# An antibody Fv against an ArsR-family regulator

A glutamate in a surface loop stood at the center of this binding site, ringed by side chains from both antibody chains. It belonged to the target, an ArsR-family DNA-binding transcriptional regulator from Cryobacterium.

Target sequence: MHADAHGAVTYDIVYLLPAVDVVAELANPVRMKIILALRETEMSANHLADIVDGSPRIVARQLARPSAAGIVAERNHGLRVFYCLANEHVADLAINGVLQAQHAVPTEPDTRPSP

Starting Fv: VH: QVQLQESGPGLVKPSETLSLTCTVSGGSISSSNVRWGWIRQPPGKGLEWIGSINSSGSTNYNPSLKSRVTISVDTSKNQFSLKMNSMTAADTAVYYCARADFPPFDPSGGRRYTYLAYWGQGTLVTVSS VL: QSALTQPPSVSGAPGQRVAISCTGSSANIGDVDNVHWYQQLPRTAPKLLIYGDKERASGVPDRFSGSQSGTSASLVITGLQPEDEADYFCQSWDYKLLAKVFGTGTKVTVL

Co-folded model of the target and the binder:
């Protein structure tokens, strides 16, 4: 966040361009599933592969740009790679995207957000 | 110092809904890098995690209980709550609210896990006719 | 119920060393590699002792230590004192159950 005299959120171009990049990383259903799965704990590539019904290689490919962008962090433990969120912001953004979609779709998903 | 206090009825009839509230004092429910959780302990037995919520309303539920649990947050009252439908005698337990913290620093640069840093005193809920 | 196994009880004389094991599986301790420990004094709420395998919570004396290896974790109390008499629970995340899971609990008795 750009800190002027009051610490308010600024819409200066220096922050809007990186913000667009963060939003762009959510524009994929597989990546959204992964980010939502990471809200509570780190997960290995194998754990995430099970969640997205894919392979660890697909998980690594999907998370390469989010990792480079600092949205997710990687940790190696032996031959396994674990992923976690850098902070809560991208997951909260993903949740708000789902809430917006629920508002537009006739059926109610199983998500129960707080006000 | 952050303090948590459970409130709600101590007696619930079978098939009815439990409703508990946790009031947070000495800190803000909107604090970053934390989640707010519910845990229960049947008398003389072990602990079971029910679920958690953050200040933005993002919930995470124990799948074994998910079908009948709702956790919500009211930031204006500095409170979060638990509703659990279809109570049975097996649900008799002490119910705790807690603050779950992510570690303050991690070399990975990320939030790898949470631990239950602060607990409420607990409230006994008995399910009986 | 719990996916982590602990001995039901351990005992020691004041000043001695006791160790509490916490045994899991590949789905929890083996995959998580971060175990937390809680102390529960009689008729009180649990209190955090150790997080992230070995990090002591604020105010916890250094005679409490934790470690993790393979699918097991251990809490060690050195210089055992009468106030250490309590129940101790380990906790991890389980990737099969998709939940936080707790150990069965260990009562420490000071002789």
């Amino acid at each position: 966040m750009h800190a002027d005299a009051h610490g308010a959120v600024t819409y200066d171009i220096v922050y809007l361009l990186p913000a667009v990049d963060v939003v762009a990383e959510l524009a994929n259903p597989v990546r959204m599933k992964i980010i939502l799965a990471l809200r509570e704990t780190e997960m290995s590539a194998n754990h995430l592969a099970d969640i997205v019904d894919g392979s660890p290689r697909i998980v690594a490919r999907q998370l390469a740009r989010p990792s480079a962008a600092g949205i997710v962090a990687e940790r190696n433990h032996g031959l396994r790679v674990f992923y976690c969120l850098a902070n809560e912001h991208v997951a909260d953004l993903a949740i708000n995207g789902v809430l917006q979609a629920q508002h537009a779709v006739p059926t109610e998903p199983d998500t129960r957000p707080s006000p | 110092q952050v303090q948590l206090q459970e409130s709600g009825p101590g007696l619930v009839k079978p098939s009815e809904t439990l409703s508990l509230t946790c009031t947070v004092s000495g800190g803000s429910i909107s604090s970053s890098n934390v989640r707010w959780g519910w845990i229960r302990q049947p008398p003389g037995k072990g602990l079971e995690w029910i679920g958690s919520i953050n200040s933005s309303g993002s919930t995470n539920y124990n799948p074994s209980l998910k079908s009948r649990v709702t956790i919500s947050v009211d930031t204006s009252k500095n409170q979060f709550s638990l509703k659990m439908n279809s109570m049975t005698a097996a649900d008799t337990a002490v119910y705790y609210c807690a603050r779950a913290d992510f570690p303050p620093f991690d070399p990975s640069g990320g939030r790898r896990y949470t631990y239950l840093a602060y607990w409420g005193q607990g409230t006994l809920v008995t399910v009986s006719s | 119920q719990s996916a982590l196994t602990q001995p039901p009880s351990v005992s020691g004389a004041p000043g001695q060393r006791v160790a509490i094991s916490c045994t899991g599986s590949s789905a929890n301790i083996g995959d998580v590699d971060n175990v937390h420990w809680y102390q529960q004094l009689p008729r009180t709420a649990p209190k955090l002792l150790i997080y992230g395998d070995k990090e002591r919570a604020s105010g916890v004396p250094d005679r409490f230590s934790g470690s993790q290896s393979g699918t097991s974790a251990s809490l060690v109390i050195t210089g055992l004192q009468p106030e250490d008499e309590a129940d101790y629970f380990c906790q991890s995340w389980d990737y099969k159950l998709l939940a936080k899971v707790f150990g069965t609990g260990t009562k420490v008795t000071v002789l």

Binder residues carry the prefix HC (heavy chain) or LC (light chain), and unprefixed residues are the target's. Numbering runs sequentially along each chain rather than by an antibody scheme. All structures and outcomes were computed, and none was confirmed by experiment.

In the starting model, that glutamate, E40, formed salt bridges with HC R35 and LC K100 and lay against LC W93. Each new design was compared with the best so far, called the working design.

## CDR-H3 and the light-chain loops

Design 1 combined HC R112K, LC D31S and LC Y95F, and was predicted to be harmful. The lysine kept the arginine's backbone hydrogen bonds but lost its salt bridge to E42. The serine gave up a salt bridge to R80 and contact with H47, while phenylalanine, lacking a hydroxyl, could not bond to the E42 backbone. Any of these losses could have mattered.

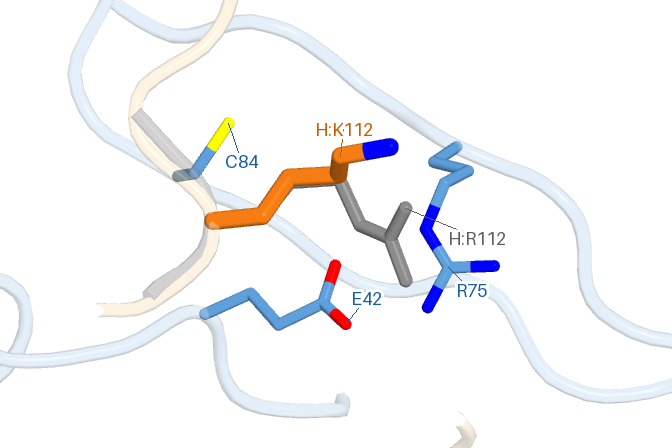
HC R112K is shown near E42, R75 and C84, with the old side chain gray, the new one orange and target residues blue. Here and below, any dashes link polar atoms that lie close in one sampled model; a bond that most other predictions lack is treated as absent in the text.

Design 2, HC R111H alone, was strongly disfavored by the calculation. The arginine had paired its backbone with L85, rested along A86 to E88 and formed a salt bridge with E88. With the shorter, mostly uncharged histidine, no reliable pose emerged, perhaps because E88 had lost its charged partner.

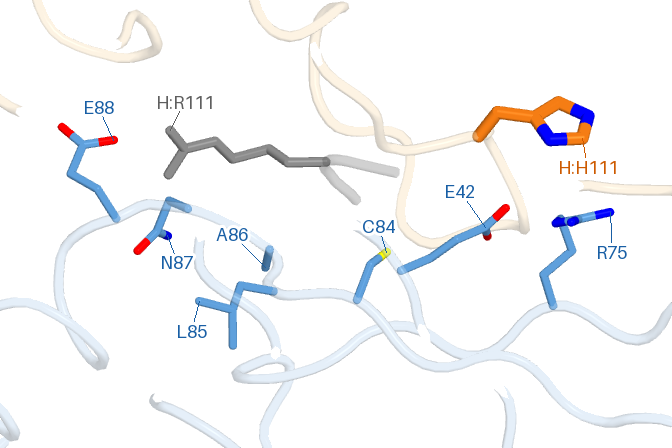
HC R111H is laid onto the earlier pose beside L85, A86, N87 and E88.

HC N54H, HC R112Y and LC D33S, in design 3, were predicted to be very damaging. HC N54 had hydrogen-bonded to D92 and HC R112 had paired with E42, whereas LC D33 only grazed the target. The complex became too uncertain for new contacts to be read.

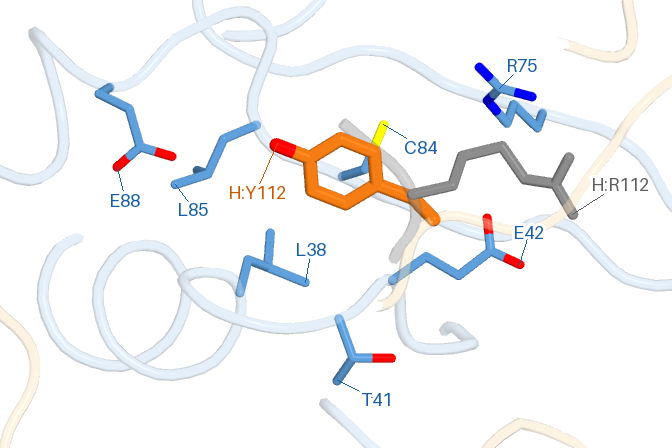
HC R112Y is shown with T41, E42, R75 and C84.

Design 4 paired HC R111P with LC N34R and was predicted to be highly deleterious. Its placement was unreliable. Proline lacks an amide hydrogen and may have disrupted the backbone pairing with L85, although a bulky arginine at LC 34, near E42, could also have contributed.

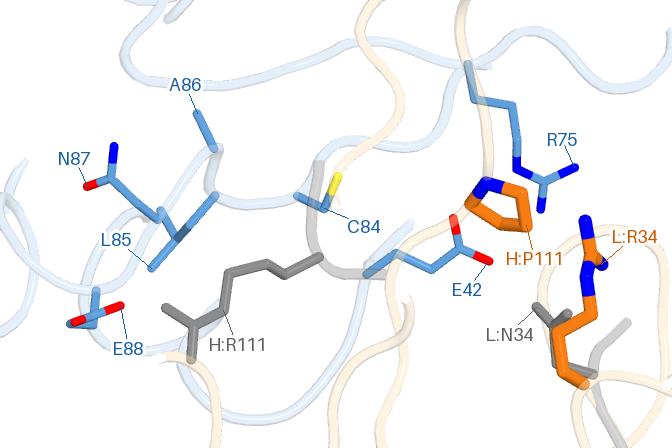
HC R111P and LC N34R are laid onto the earlier pose near E42, L85 and E88.

Design 5 carried HC R111M, HC R112N and LC W93Q, which the calculation strongly disfavored. The charged partners of E88 and E42 were removed, along with the ring covering E40 and T41, and no convincing arrangement remained.

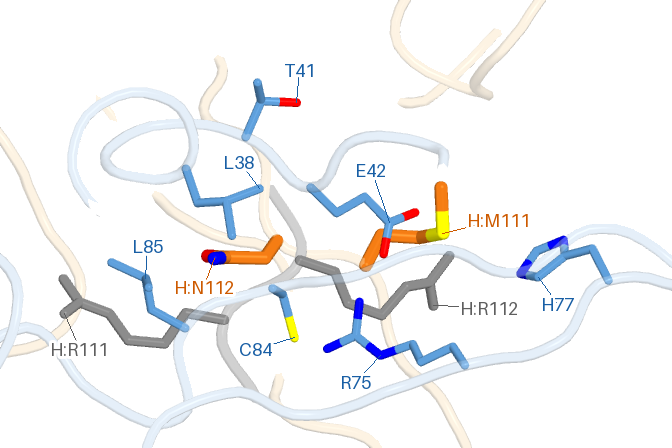
HC R112N and HC R111M appear with T41, E42, R75 and L85.

In design 6, HC P107A, HC R111H and LC L98N were predicted to be beneficial, and all three entered the working design. The histidine kept the backbone bond to L85 and lay against N87. The pose shifted, and E88 found new partners: a salt bridge with HC R35, a hydrogen bond from HC N54 and packing with HC F102. Meanwhile, LC K100 lost its salt bridge to E40 and LC Y95 its bond to E42.

Since HC R111H had fared badly alone, its effect depended on its companions. Neither touched the target steadily, though removing the proline may have let CDR-H3 settle differently.

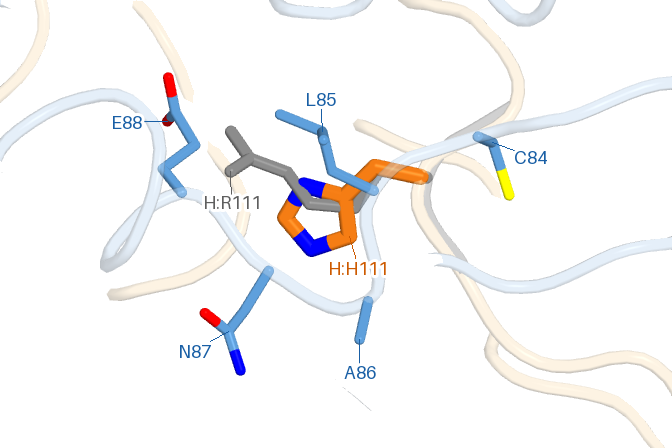
HC R111H is shown beside L85, N87 and E88.

## Around R39 and E40

HC R35Y and HC S58W made up design 7 and were predicted to be severely harmful. HC R35 had bridged E40 and E88, and HC S58 had hydrogen-bonded to R39. No dependable pose was found, plausibly because of the lost charge, the added bulk or both.

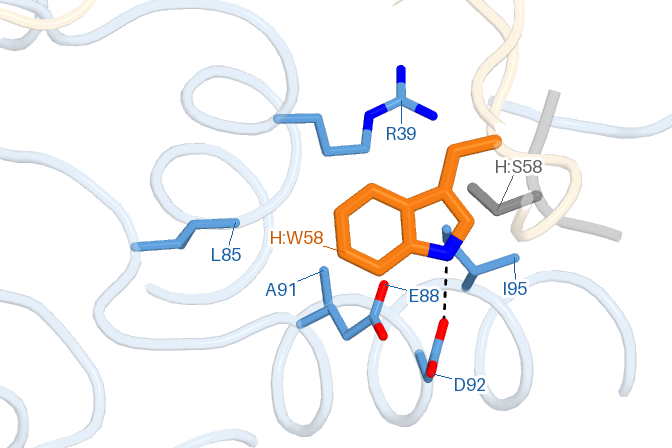
HC S58W is shown with R39, E88, D92 and I95.

Design 8 made the single substitution LC N98H, which was predicted to be advantageous and was carried forward. The asparagine had made no lasting contact, whereas the histidine rested against A37 and R39. Its flat ring probably offered a better packing surface at the end of the target helix.

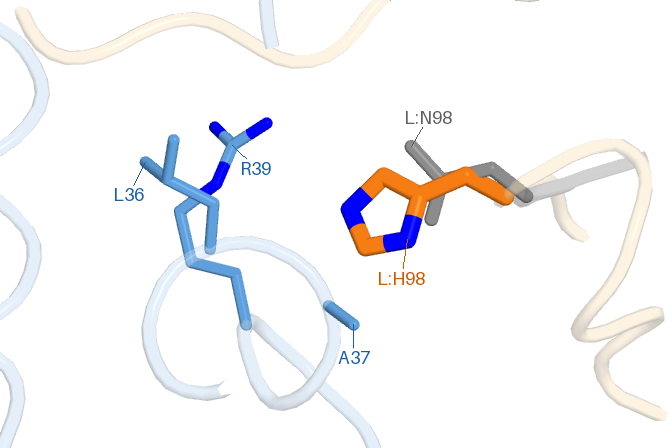
LC N98H is shown next to L36, A37 and R39.

## The target's strands and the H47 helix

Design 9, with HC H111E, LC D31A and LC H98S, was predicted to be very damaging. The Fv adopted a different pose, without the contacts of HC 111 to L85 and N87 or those of LC 98 to A37 and R39. LC 31 made only marginal contact before and after. Repulsion between the new glutamate and E88 may have contributed.

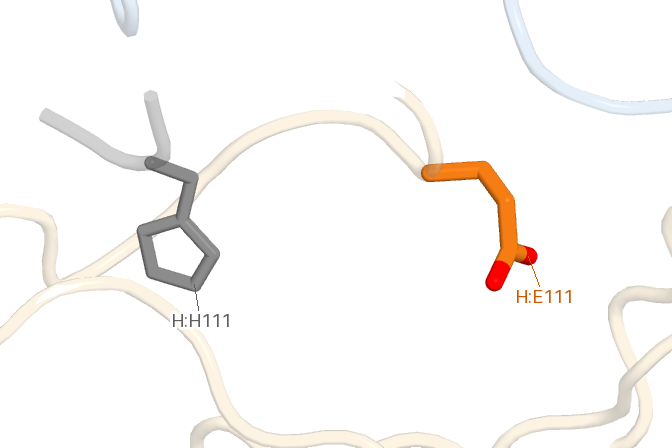
HC H111E is shown with the old binder laid onto the new pose and no target residue close enough to draw.

HC G109I and LC Y95F, in design 10, were strongly disfavored by the calculation. Phenylalanine preserved packing with M43, H47 and I51 but lacked the hydrogen bond that the tyrosine by then made to D50. In a shifted pose, the isoleucine's backbone bonded to R75 and H77, while HC H111 let go of L85 and N87. The two effects could not be separated.

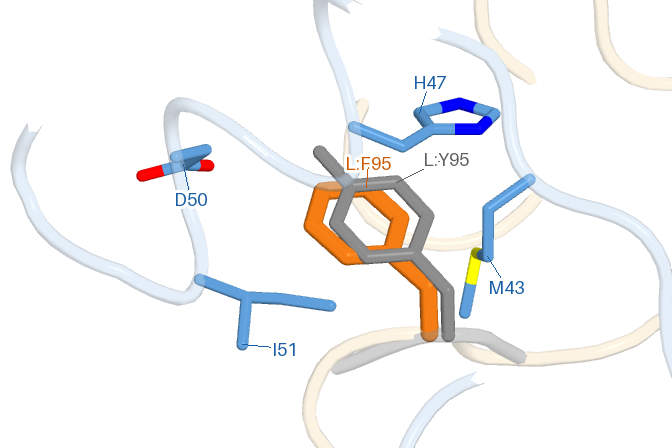
LC Y95F is shown among M43, H47, D50 and I51.

Design 11 introduced HC F102I, LC D31Y and LC K96G, a set predicted to be highly deleterious. The ring of HC F102 had lain against E88, while both light-chain residues had only brushed the target. The variant could not be placed reliably, leaving the cause open.

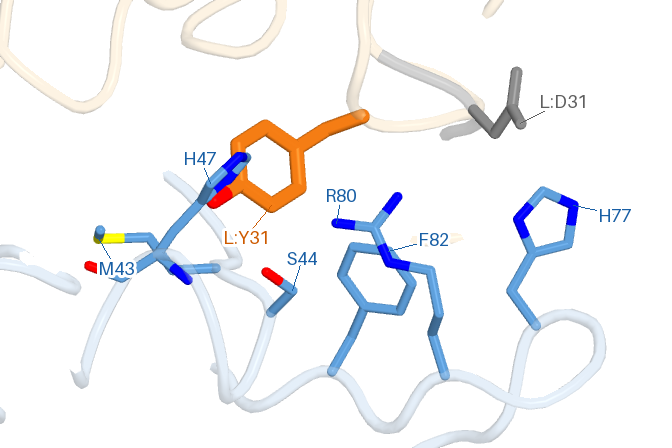
LC D31Y is laid onto the earlier pose near H47, H77, R80 and F82.

## The heavy-chain loops and their surroundings

HC P103A, alone in design 12, was predicted to be neutral and was not adopted. Neither side chain held a contact with the target. Nearby gains, HC F102 against E40 and HC F105 against A73 and E74, apparently offset losses that included the packing of HC R112 with R75 and C84.

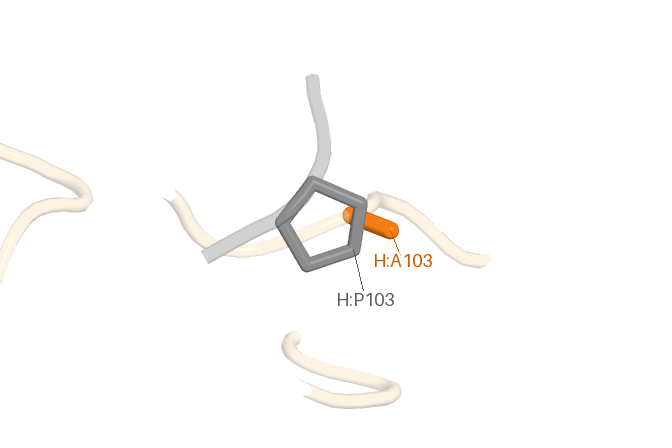
HC P103A is shown with no target residue near enough to draw.

Design 13, HC Y61V, was predicted to be severely harmful. The tyrosine had only skimmed the target's R112, and valine made no steady contact. Elsewhere, HC S58 switched from D92 to R39, and light-chain contacts with H47 and I51 lapsed. These modest changes did not readily explain so large an effect.

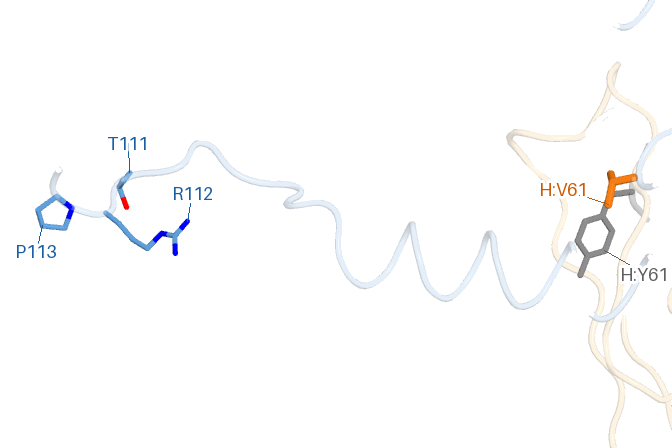
HC Y61V appears with the target's T111, R112 and P113.

Design 14 combined HC S108E, HC H111E and HC R112K, and the calculation disfavored it heavily. Positions that had engaged L85, N87 and E42 were altered, and no trustworthy pose resulted. Added negative charge probably suited a loop lying between E42 and E88 poorly.

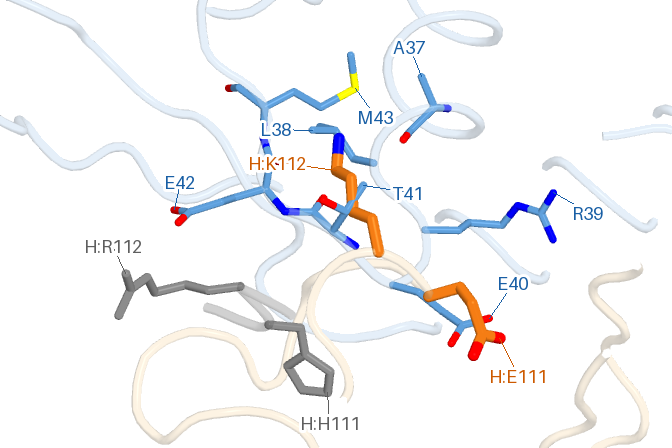
HC R112K and HC H111E are laid onto the earlier pose, with target residues A37 to M43.

In design 15, HC P103A with HC F105L was predicted to be helpful, and the pair joined the working design. Where phenylalanine had found no stable contact, leucine nestled against R75 and C84, taking over C84 from HC R112. HC G110 gained a backbone bond to A86, although HC N60 lost its bond to R39. Because HC P103A alone had been neutral, the leucine probably made the difference, perhaps by fitting against the cysteine and the arginine's aliphatic stem. Whether it needed the alanine was untested.

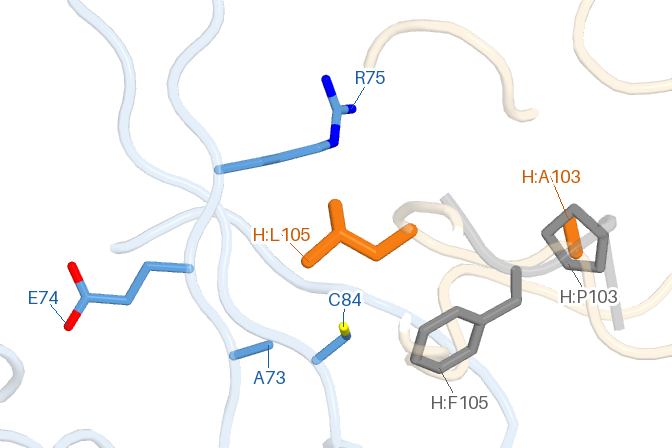
HC F105L and HC P103A are shown near A73, E74, R75 and C84, with the old binder laid onto the new pose.

HC V34S and HC Y113G, in design 16, were predicted to be very damaging. Both original residues had touched the target only lightly, yet HC F102 lost E40 and HC G110 lost A86, while HC T114 gained a backbone bond to E40. The replaced side chains may have supported the loops' shape.

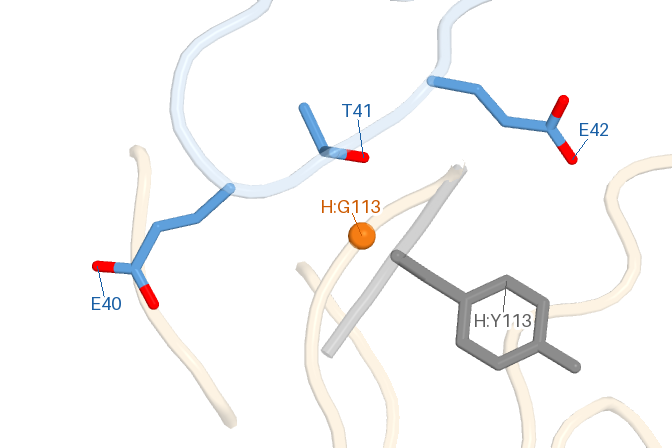
HC Y113G is shown beside E40, T41 and E42.

Design 17 brought together HC F102H, HC R112L and LC G30Y, and was predicted to be strongly deleterious. The histidine bonded to E88 but left E40, the leucine kept the backbone bond to E42 without the salt bridge, and the tyrosine settled against H47. Hydrogen bonds from HC S58 to D92 and LC S26 to H47 also disappeared. The new contacts evidently did not repay the losses.

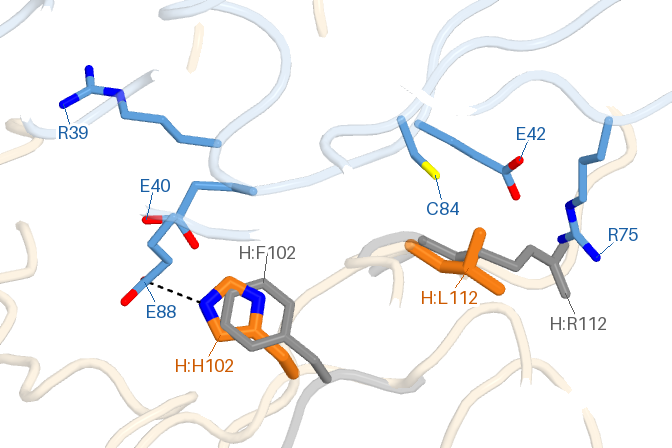
HC R112L and HC F102H are shown with E40, E42, R75, C84 and E88.

## The interface as a whole

Design 15 was the best overall, with a confidently modelled interface, and the calculation favored it over the start by a wide margin. It carried HC P103A, HC F105L, HC P107A, HC R111H and LC L98H.

Final Fv: VH: QVQLQESGPGLVKPSETLSLTCTVSGGSISSSNVRWGWIRQPPGKGLEWIGSINSSGSTNYNPSLKSRVTISVDTSKNQFSLKMNSMTAADTAVYYCARADFAPLDASGGHRYTYLAYWGQGTLVTVSS VL: QSALTQPPSVSGAPGQRVAISCTGSSANIGDVDNVHWYQQLPRTAPKLLIYGDKERASGVPDRFSGSQSGTSASLVITGLQPEDEADYFCQSWDYKLHAKVFGTGTKVTVL

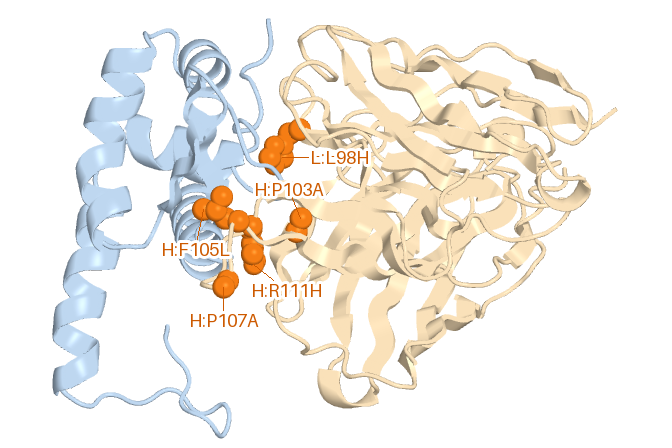
The final complex is shown with the target pale blue, the binder pale orange and side chains that differ from the start as orange spheres.

The predictions favored a binder that answered the target's acidic residues: arginine at HC 35 for E40 and E88, arginine at HC 112 for E42, and small polar side chains at HC 52, 54, 58 and 60 for E40, E88 and D92. They also favored backbone pairing of CDR-H3 with E42, L85 and A86, although histidine served at HC 111 only alongside other substitutions. Around this polar core, the preferred packing came from phenylalanine at HC 102, leucine at HC 105, tryptophan at LC 93, histidine at LC 98 and tyrosine at LC 95, whose hydroxyl reached D50.

The calculations disfavored designs that replaced HC R35 or HC R112, added glutamate to CDR-H3 or trimmed HC Y113, though each of those lessons came from combined substitutions. HC Y61V was disfavored on its own, a warning that a residue with little target contact was not necessarily free to change.